# Designing a minibinder for a bacteriocin immunity protein

The target, a bacterial bacteriocin immunity protein: MDNTSFKVDMAHLQKVHRTIRKAGNIFPNETELVKTLEEELTKAQDDTSLNLYYSMAQYLKQRLKELRVHLPVPQQGVEEAYEDLTWSISYLQWLVNEQKEVK

The starting binder, 89 residues long: SRAAIAALQRFADRMARTLIDGDATARLEVESVVRRADGSTVITARMEITASDPNSPLLNTEDGRRTFRSEAELDDRNRIDDFTYRALN

Co-folded model of the target and the binder:
């Protein structure tokens, strides 16, 4: 495996992290959950953190999907968070798949 | 299905700008559009992402350009519900 040909870009992971935080802040009662997950992510040392980001992004996407059904008019912040999570999940899936080719 | 394609293009533009460093752009060539019985739409498109920064994290190409096969699912109100992609080069 060549780490330079498939290097996890920490800047992109930081953007994914901010996307997750922004989505979590839409739900007032989820702030503690997001904080707890950020603490777990600080402890992660390898592809475990990618799986945690993936699980949290999927959870929040589902929460936003449920919220958007009840909105009579689309709210830009909700729609943007949903789209950002949708792309983030696809990006994380791609990274996880690339990293499963461990060498 | 013009509205669905426009929604997908806006989604791709936003993601190129927000998740891909630099001034990346996304160009879509739609290959298929399938309306399902539940009103959802599935679009398959070739997506070309171009980064203006030669040090873009999308680098594994000499010209800062990478092509993907993408599949998007839009709900009955033409909002992005799911998106997957894989590299072609």
């Amino acid at each position: 495996m060549d780490n330079t040909s498939f290097k996890v870009d920490m800047a992109h992971l930081q953007k994914v992290h901010r996307t997750i935080r922004k989505a979590g802040n839409i739900f007032p009662n989820e702030t503690e959950l997001v904080k707890t997950l950020e603490e777990e992510l600080t402890k992660a040392q390898d592809d475990t953190s990618l799986n945690l980001y993936y699980s949290m992004a999927q959870y929040l996407k589902q929460r936003l999907k449920e919220l958007r059904v009840h909105l009579p008019v689309p709210q830009q912040g909700v729609e943007e968070a949903y789209e950002d999570l949708t792309w983030s999940i696809s990006y994380l899936q791609w990274l996880v798949n690339e990293q499963k080719e461990v060498k | 299905s013009r509205a669905a394609i426009a929604a997908l293009q806006r989604f791709a533009d936003r993601m190129a700008r927000t998740l891909i460093d630099g001034d990346a752009t996304a160009r879509l060539e739609v290959e298929s559009v399938v309306r399902r019985a539940d009103g959802s739409t599935v679009i398959t498109a070739r997506m070309e992402i171009t980064a203006s920064d030669p040090n873009s994290p999308l680098l594994n190409t000499e010209d800062g350009r990478r092509t993907f096969r993408s599949e998007a699912e839009l709900d009955d109100r033409n909002r992005i519900d799911d998106f997957t992609y894989r590299a072609l080069n």

The site is a helical face of the target, with Trp87 and Ser90 in the middle, acidic Glu79, Glu80 and Asp84 nearby, and basic Lys15, Lys61 and Lys65 around them. The binder meets it with its first helix, fourth strand and several loops.

All structures and binding changes here are computed, and none has been checked by measurement. Each mutant is built from and compared with the reference, the best design so far. Target residues are marked as such; all others are the binder's.

## 1. Met15 to Leu, Phe83 to Thr

Helix residue Met15 and strand residue Phe83 both rest against target Trp87. With a budget only for predicted improvements, does this mutant qualify?

It doesn't; predicted binding goes down. Leu15 only grazes the tryptophan, and Thr83 leaves it, hydrogen bonding to target Ser90. Less cover for the large ring probably explains the loss.

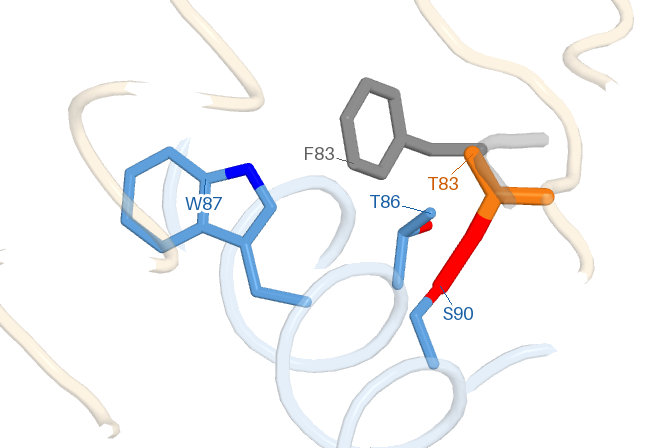
Phe83 to Thr near target Thr86, Trp87 and Ser90, with the old side chain gray, the new one orange and target residues blue. Here and below, any dashes link polar atoms that lie close in one sampled model; the text follows the consensus of the predictions, so the two can differ.

## 2. Phe11 to Ile, Thr18 to Val, Asp21 to Ser

Phe11, in the helix, lies against target Glu83, Thr86 and Trp87. Thr18 skims target Lys15 and Asp84, and loop residue Asp21 forms a salt bridge with that lysine. Does the modelled mutant hold on more tightly?

Seemingly not; its predicted grip loosens greatly, and no reliable pose emerges. Losing both an aromatic ring and a charge pair may be too much.

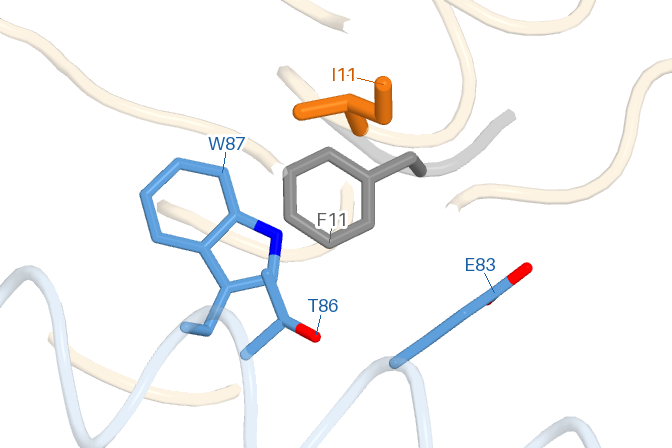
Phe11 to Ile beside target Glu83, Thr86 and Trp87.

## 3. Arg14 to Gln, Asp81 to Ser

Helix residue Arg14 pairs with target Glu80 and Asp84. On the fourth strand, Asp81 pairs with target Lys65 and hydrogen bonds to target Tyr82. Does predicted binding go down?

Yes, steeply. Gln14 hydrogen bonds to target Asp84, and Ser81 keeps only backbone bonds. The salt bridges vanish at both positions, a likely cause.

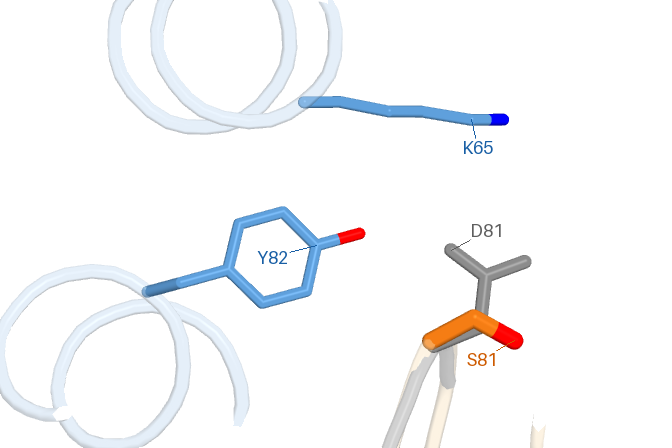
Asp81 to Ser beside target Lys65 and Tyr82.

## 4. Phe11 to Ile, Met15 to Leu, Asp21 to Ser

Phe11 and Met15 flank target Trp87, while Asp21 pairs with target Lys15. Does the mutant gain or lose predicted affinity?

It loses a great deal, and the model cannot place it with confidence. Branched side chains may fit the tryptophan poorly, though the missing charge could also matter.

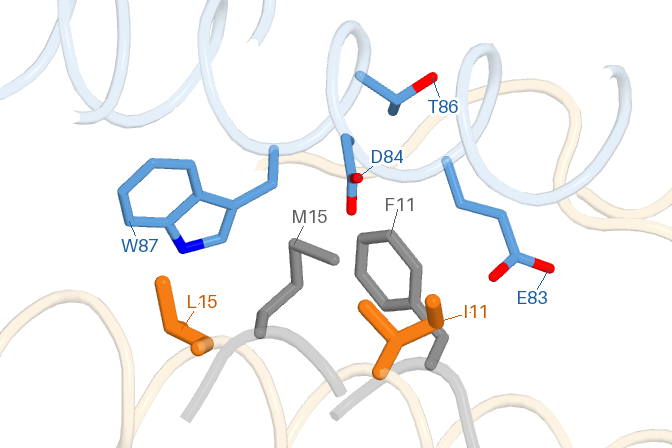
Phe11 to Ile and Met15 to Leu near target Glu83, Asp84, Thr86 and Trp87.

## 5. Met15 to His, Ile80 to Asp, Tyr85 to Asp

Met15 contacts target Trp87, loop residue Ile80 brushes target Arg68, Tyr82 and Thr86, and strand residue Tyr85 leans on target Ser90. Is this a predicted downgrade?

Yes, a large one, with no dependable pose. Polar groups replace three largely hydrophobic side chains and are probably costly to bury.

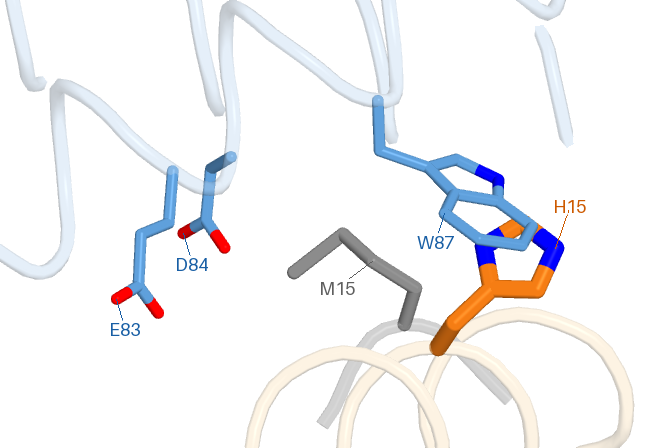
Met15 to His, laid onto the reference pose, near target Glu83, Asp84 and Trp87.

## 6. Arg14 to Asn, Leu19 to Phe, Asp82 to Glu

Arg14 bridges to target Glu80 and Asp84, helix residue Leu19 touches target Lys15 and Trp87, and strand residue Asp82 pairs with target Lys61. If these go in, does predicted binding drop?

No, it holds about steady. Asn14 loses the bridges, Phe19 adds contact with target Val16, and Glu82 keeps the lysine. Either the added contact compensates or Arg14 is dispensable.

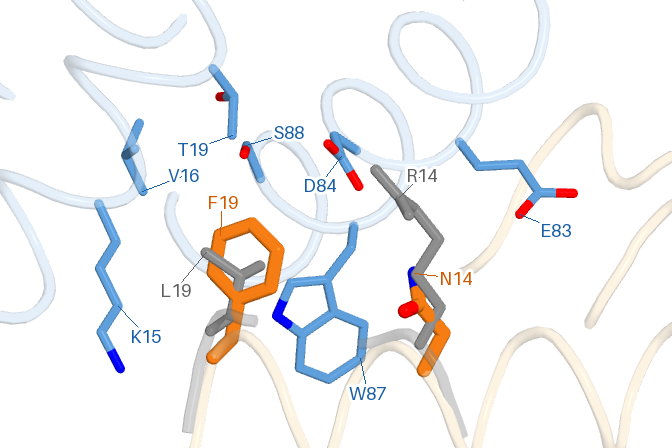
Leu19 to Phe and Arg14 to Asn near target Lys15, Val16, Thr19, Asp84 and Trp87.

## 7. Leu19 to Ala, Asp75 to Gln, Arg79 to His

Leu19 sits against target Lys15 and Trp87. In the loops, Asp75 grazes target Arg68 and Arg79 pairs with target Glu79. Does this mutant earn a place as a predicted improvement?

It doesn't; predicted binding falls. Ala19 hardly reaches the target, His79 hydrogen bonds to target Arg68 and Glu79, and Asp81 and Asp82 lose their salt bridges. Thinner packing and fewer charge pairs may both contribute.

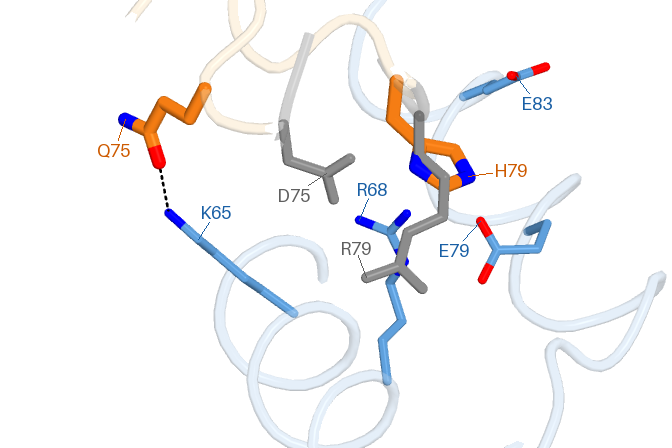
Arg79 to His and Asp75 to Gln near target Lys65, Arg68, Glu79 and Glu83.

## 8. Arg14 to Tyr, Asn60 to Arg, Asp82 to Tyr

Arg14 and Asp82 both make salt bridges, while loop residue Asn60 has no lasting target contact. Is the predicted hold tighter?

Seemingly not; it is far looser, and the pose is uncertain. Bulky rings may suit these charged surroundings badly, but no single substitution can be blamed.

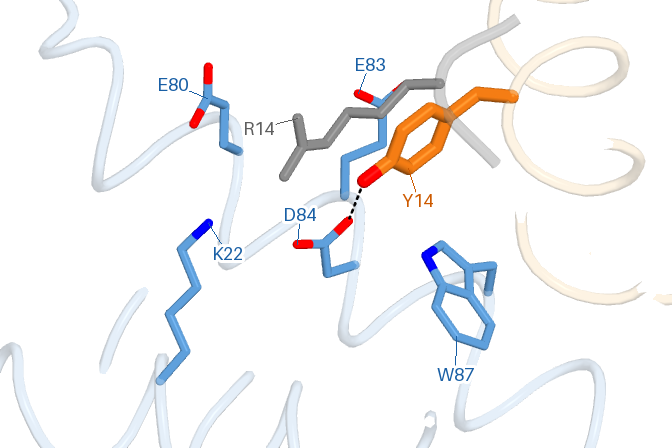
Arg14 to Tyr near target Lys22, Glu80, Glu83, Asp84 and Trp87.

## 9. Pro57 to Leu, Tyr85 to Phe

Loop residue Pro57 touches target Asp9 and His12, and Tyr85 touches target Ser90. Is predicted binding going down?

No, it goes up instead. Leu57 meets target Asp9, Trp94 and Leu95, while Phe85 nestles among target Trp87, Ser90, Tyr91 and Trp94. Without its hydroxyl, the ring plausibly suits this aromatic patch better, though the two substitutions share the credit. This mutant becomes the reference.

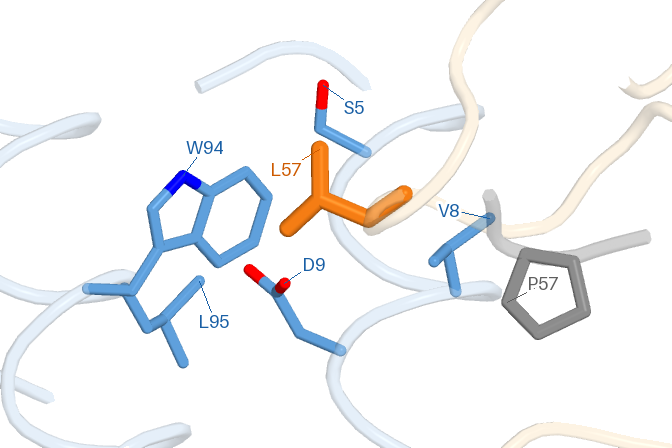
Pro57 to Leu, with the old binder laid onto the new pose, near target Val8, Asp9, Trp94 and Leu95.

## 10. Ser56 to Gly, Phe85 to Leu, Ala87 to Arg

Loop residue Ser56 brushes target Val8 and His12, Phe85 fills the aromatic patch, and strand residue Ala87 skims target Trp94. Is predicted affinity gained or lost?

It is lost. Arg87 bridges to target Glu98, but Gly56 makes no steady contact and Leu85 retains only target Trp87. The new charge pair apparently cannot make up for the lost packing.

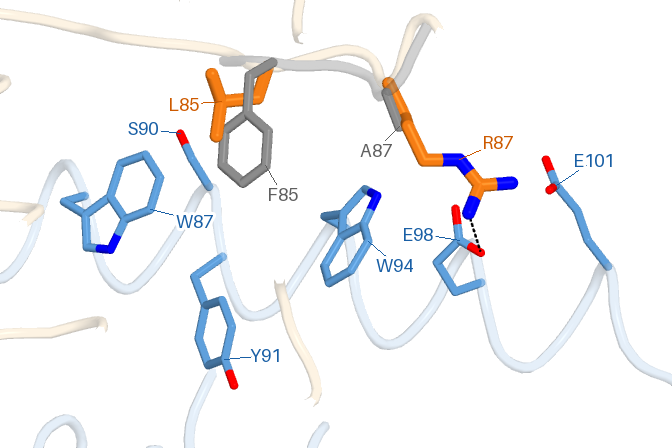
Phe85 to Leu and Ala87 to Arg near target Trp87, Tyr91, Trp94 and Glu98.

## 11. Arg14 to Gln, Ser56 to Tyr, Asp81 to Phe

Arg14 now pairs with target Glu83 and Asp84, Ser56 lies near target His12, and Asp81 engages target Lys65 and Tyr82. Should this count as a predicted downgrade?

Yes, it should. Tyr56 presses against target His12 and Phe81 against target Tyr82, but the salt bridges at 14 and 81 disappear. Ring contacts seem a poor exchange for them.

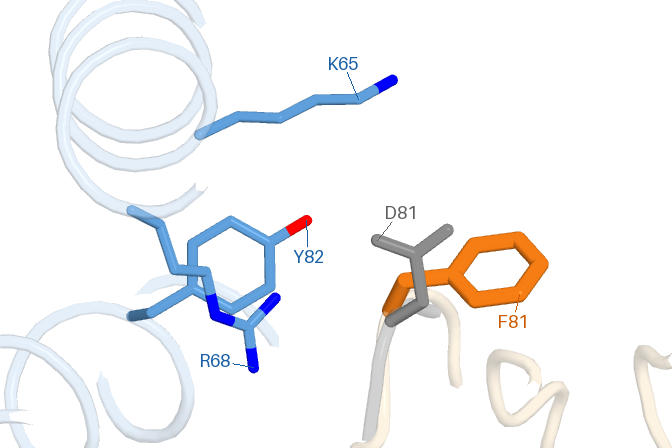
Asp81 to Phe beside target Lys65, Arg68 and Tyr82.

## 12. Phe11 to Val, Ser32 to Val

Phe11 contacts target Glu83 and Trp87, while Ser32, on the first strand, stays clear of the target. So does predicted binding go down?

Yes, it drops sharply, leaving no trustworthy pose. Valine is probably too small to replace the ring, although Val32 could also disturb the binder's fold.

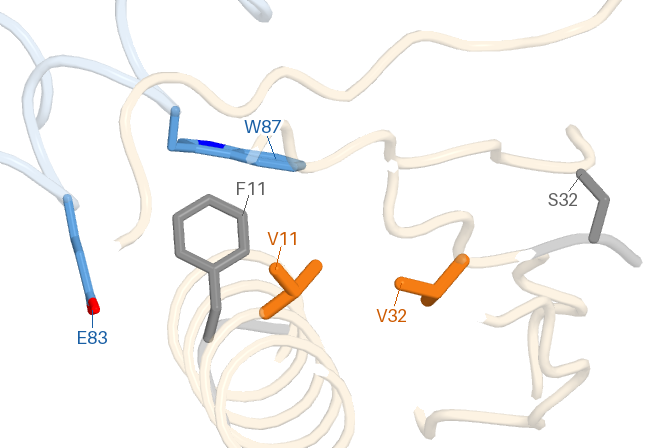
Phe11 to Val and Ser32 to Val, laid onto the reference pose, with target Glu83 and Trp87.

## 13. Phe11 to Trp, Arg14 to Lys, Leu57 to Met

Phe11 adjoins target Trp87, Arg14 bridges to target Glu83 and Asp84, and Leu57 touches target Asp9, Trp94 and Leu95. Does this qualify as a predicted improvement?

It doesn't; predicted binding declines. Trp11 keeps the phenylalanine's contacts, but Lys14 bridges only to target Asp84 and Met57 moves to target Ser5. The pose shifts, suggesting that even similar side chains can upset the fit.

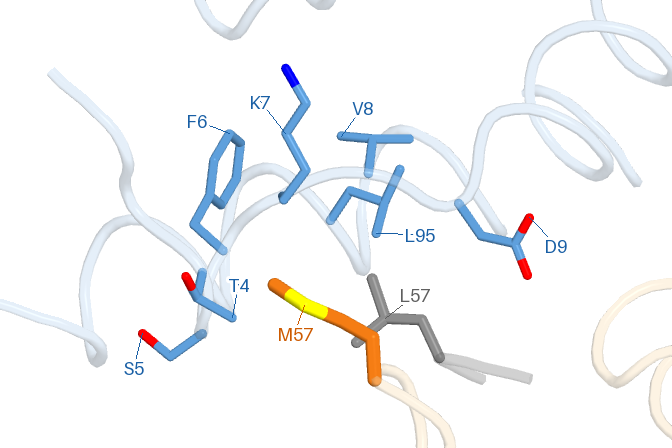
Leu57 to Met near target Ser5, Val8, Asp9 and Leu95.

## 14. Ile20 to Leu, Asp82 to Ala

Loop residue Ile20 touches target Trp87 and makes backbone hydrogen bonds to target His12 and Lys15. Asp82 pairs with target Lys61. Does the modelled mutant grip more tightly?

Seemingly not; its predicted grip stays similar. Leu20 keeps only the bond to target Lys15, and Ala82 gives up its salt bridge. Those lost contacts appear to matter little.

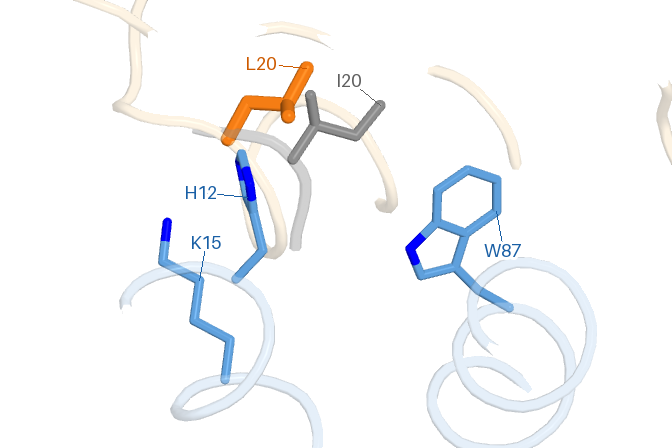
Ile20 to Leu beside target His12, Lys15 and Trp87.

## 15. Phe11 to Thr, Met15 to Arg, Thr18 to Phe

Phe11 and Met15 lie against target Trp87, and Thr18 just reaches target Lys15. Does predicted binding weaken?

Yes, greatly. Arg15 bridges to target Asp84 and Phe18 leans on target Lys15, but Thr11 leaves the tryptophan, only hydrogen bonding to target Glu83. Polar contacts probably cannot replace the hydrophobic cover here.

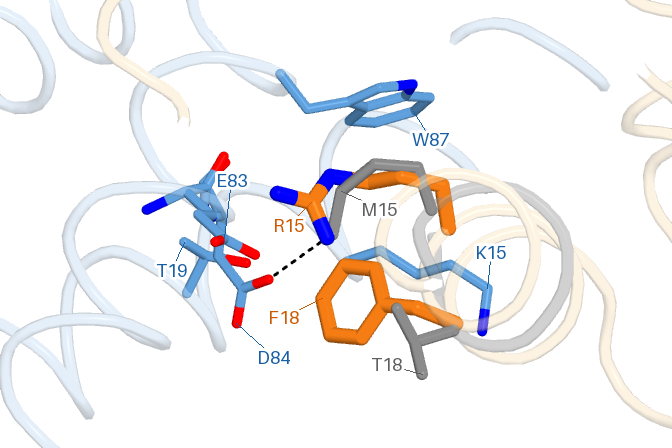
Met15 to Arg and Thr18 to Phe near target Lys15, Asp84 and Trp87.

## 16. Ala16 to Val, Thr18 to Ser, Thr84 to Ser

Helix residue Ala16 has no steady target contact, Thr18 grazes target Lys15, and strand residue Thr84 grazes target Ser90. Does predicted affinity rise or fall?

It rises. Ser18 settles against target Trp87 and Leu19 reaches target Tyr91, while Val16 and Ser84 add no contacts. The helix may seat better, but other contacts are lost and the cause is unclear. This mutant becomes the reference.

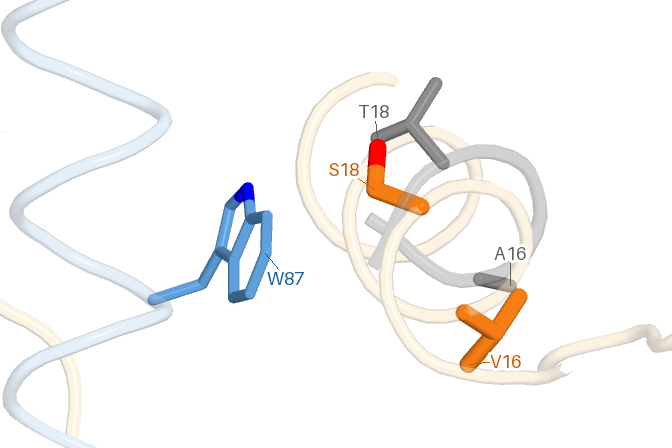
Thr18 to Ser and Ala16 to Val, with target Trp87.

## 17. Phe11 to His, Leu19 to Phe

Phe11 touches target Glu83, Thr86 and Trp87, and Leu19 touches target His12, Trp87 and Tyr91. Is this a predicted step down?

Yes, a big one. His11 engages only target Glu83, Phe19 moves toward target Lys15, Val16 and Thr19, and Ser18 leaves the tryptophan. Since Phe19 was tolerated in mutant 6, the polar ring at 11 is the likelier cause.

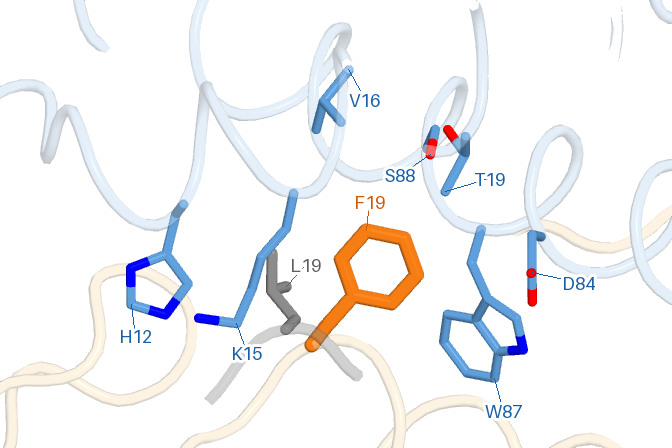
Leu19 to Phe near target His12, Lys15, Val16, Thr19 and Trp87.

## 18. Ile20 to Leu, Leu57 to Pro

Ile20 now only skims target Lys15, and Leu57 rests against target Val8 and Asp9. If both change, does predicted binding drop?

No, it stays about level. Leu20 remains peripheral, and Pro57 meets target Asp9, His12 and Tyr91. Proline doing as well hints that Phe85 mattered more in mutant 9, though it is never tested alone.

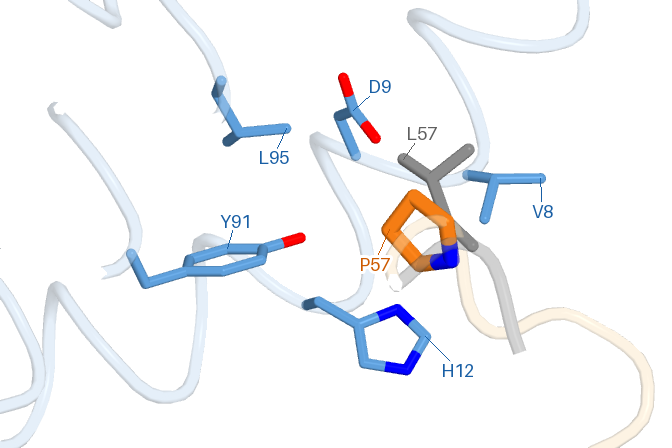
Leu57 to Pro near target Val8, Asp9, His12, Tyr91 and Leu95.

## 19. Asp21 to Ser, Leu57 to Trp, Asp81 to Val

Asp21 pairs with target Lys15, Leu57 touches target Val8 and Asp9, and Asp81 now engages target Arg68 and Tyr82. Is this worth keeping as a predicted improvement?

It isn't; predicted binding goes down. Trp57 reaches target His12, Tyr91 and Trp94, but both salt bridges are gone, which probably outweighs the added packing.

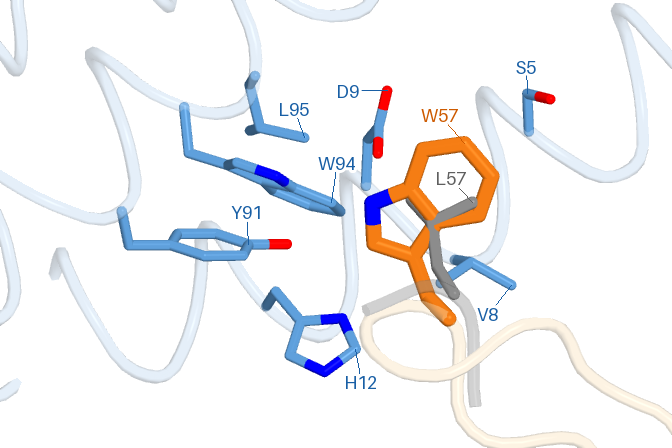
Leu57 to Trp near target Val8, Asp9, His12, Tyr91 and Trp94.

## The resulting design

Mutant 16 is the best overall, with a confidently modelled interface and predicted binding far better than the start. It carries Ala16 to Val, Thr18 to Ser, Pro57 to Leu, Thr84 to Ser and Tyr85 to Phe.

Its sequence: SRAAIAALQRFADRMVRSLIDGDATARLEVESVVRRADGSTVITARMEITASDPNSLLLNTEDGRRTFRSEAELDDRNRIDDFSFRALN

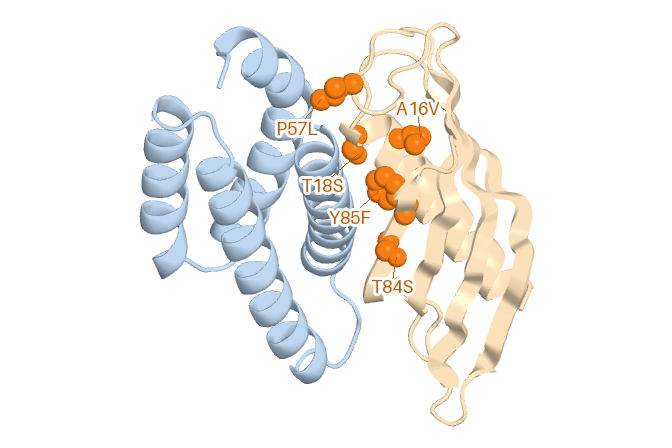
The final complex, with the target pale blue, the binder pale orange and side chains that differ from the start as orange spheres.

## What this target wants

Substitutions always come in groups here, so each position's role is inferred. The predictions favor hydrophobic cover for target Trp87 from Phe11, Met15 and Leu19, with a small Ser18 alongside. Every mutant that replaces Phe11 fares worse, least so with tryptophan. On the fourth strand, they favor keeping Phe83 and placing Phe85 against target Tyr91 and Trp94.

Around this core, they favor Asp81 facing target Lys65 or Arg68, and Asp21 facing target Lys15. Arg14 suits the target's acidic patch, though one mutant manages without it. There is more latitude at 20 (Ile or Leu), 57 (Leu or Pro) and 82 (Asp, Glu or Ala).

The predictions argue against small or polar residues at 11, replacing Met15, shrinking 19 or 85, and trading the charge at 81 for extra packing.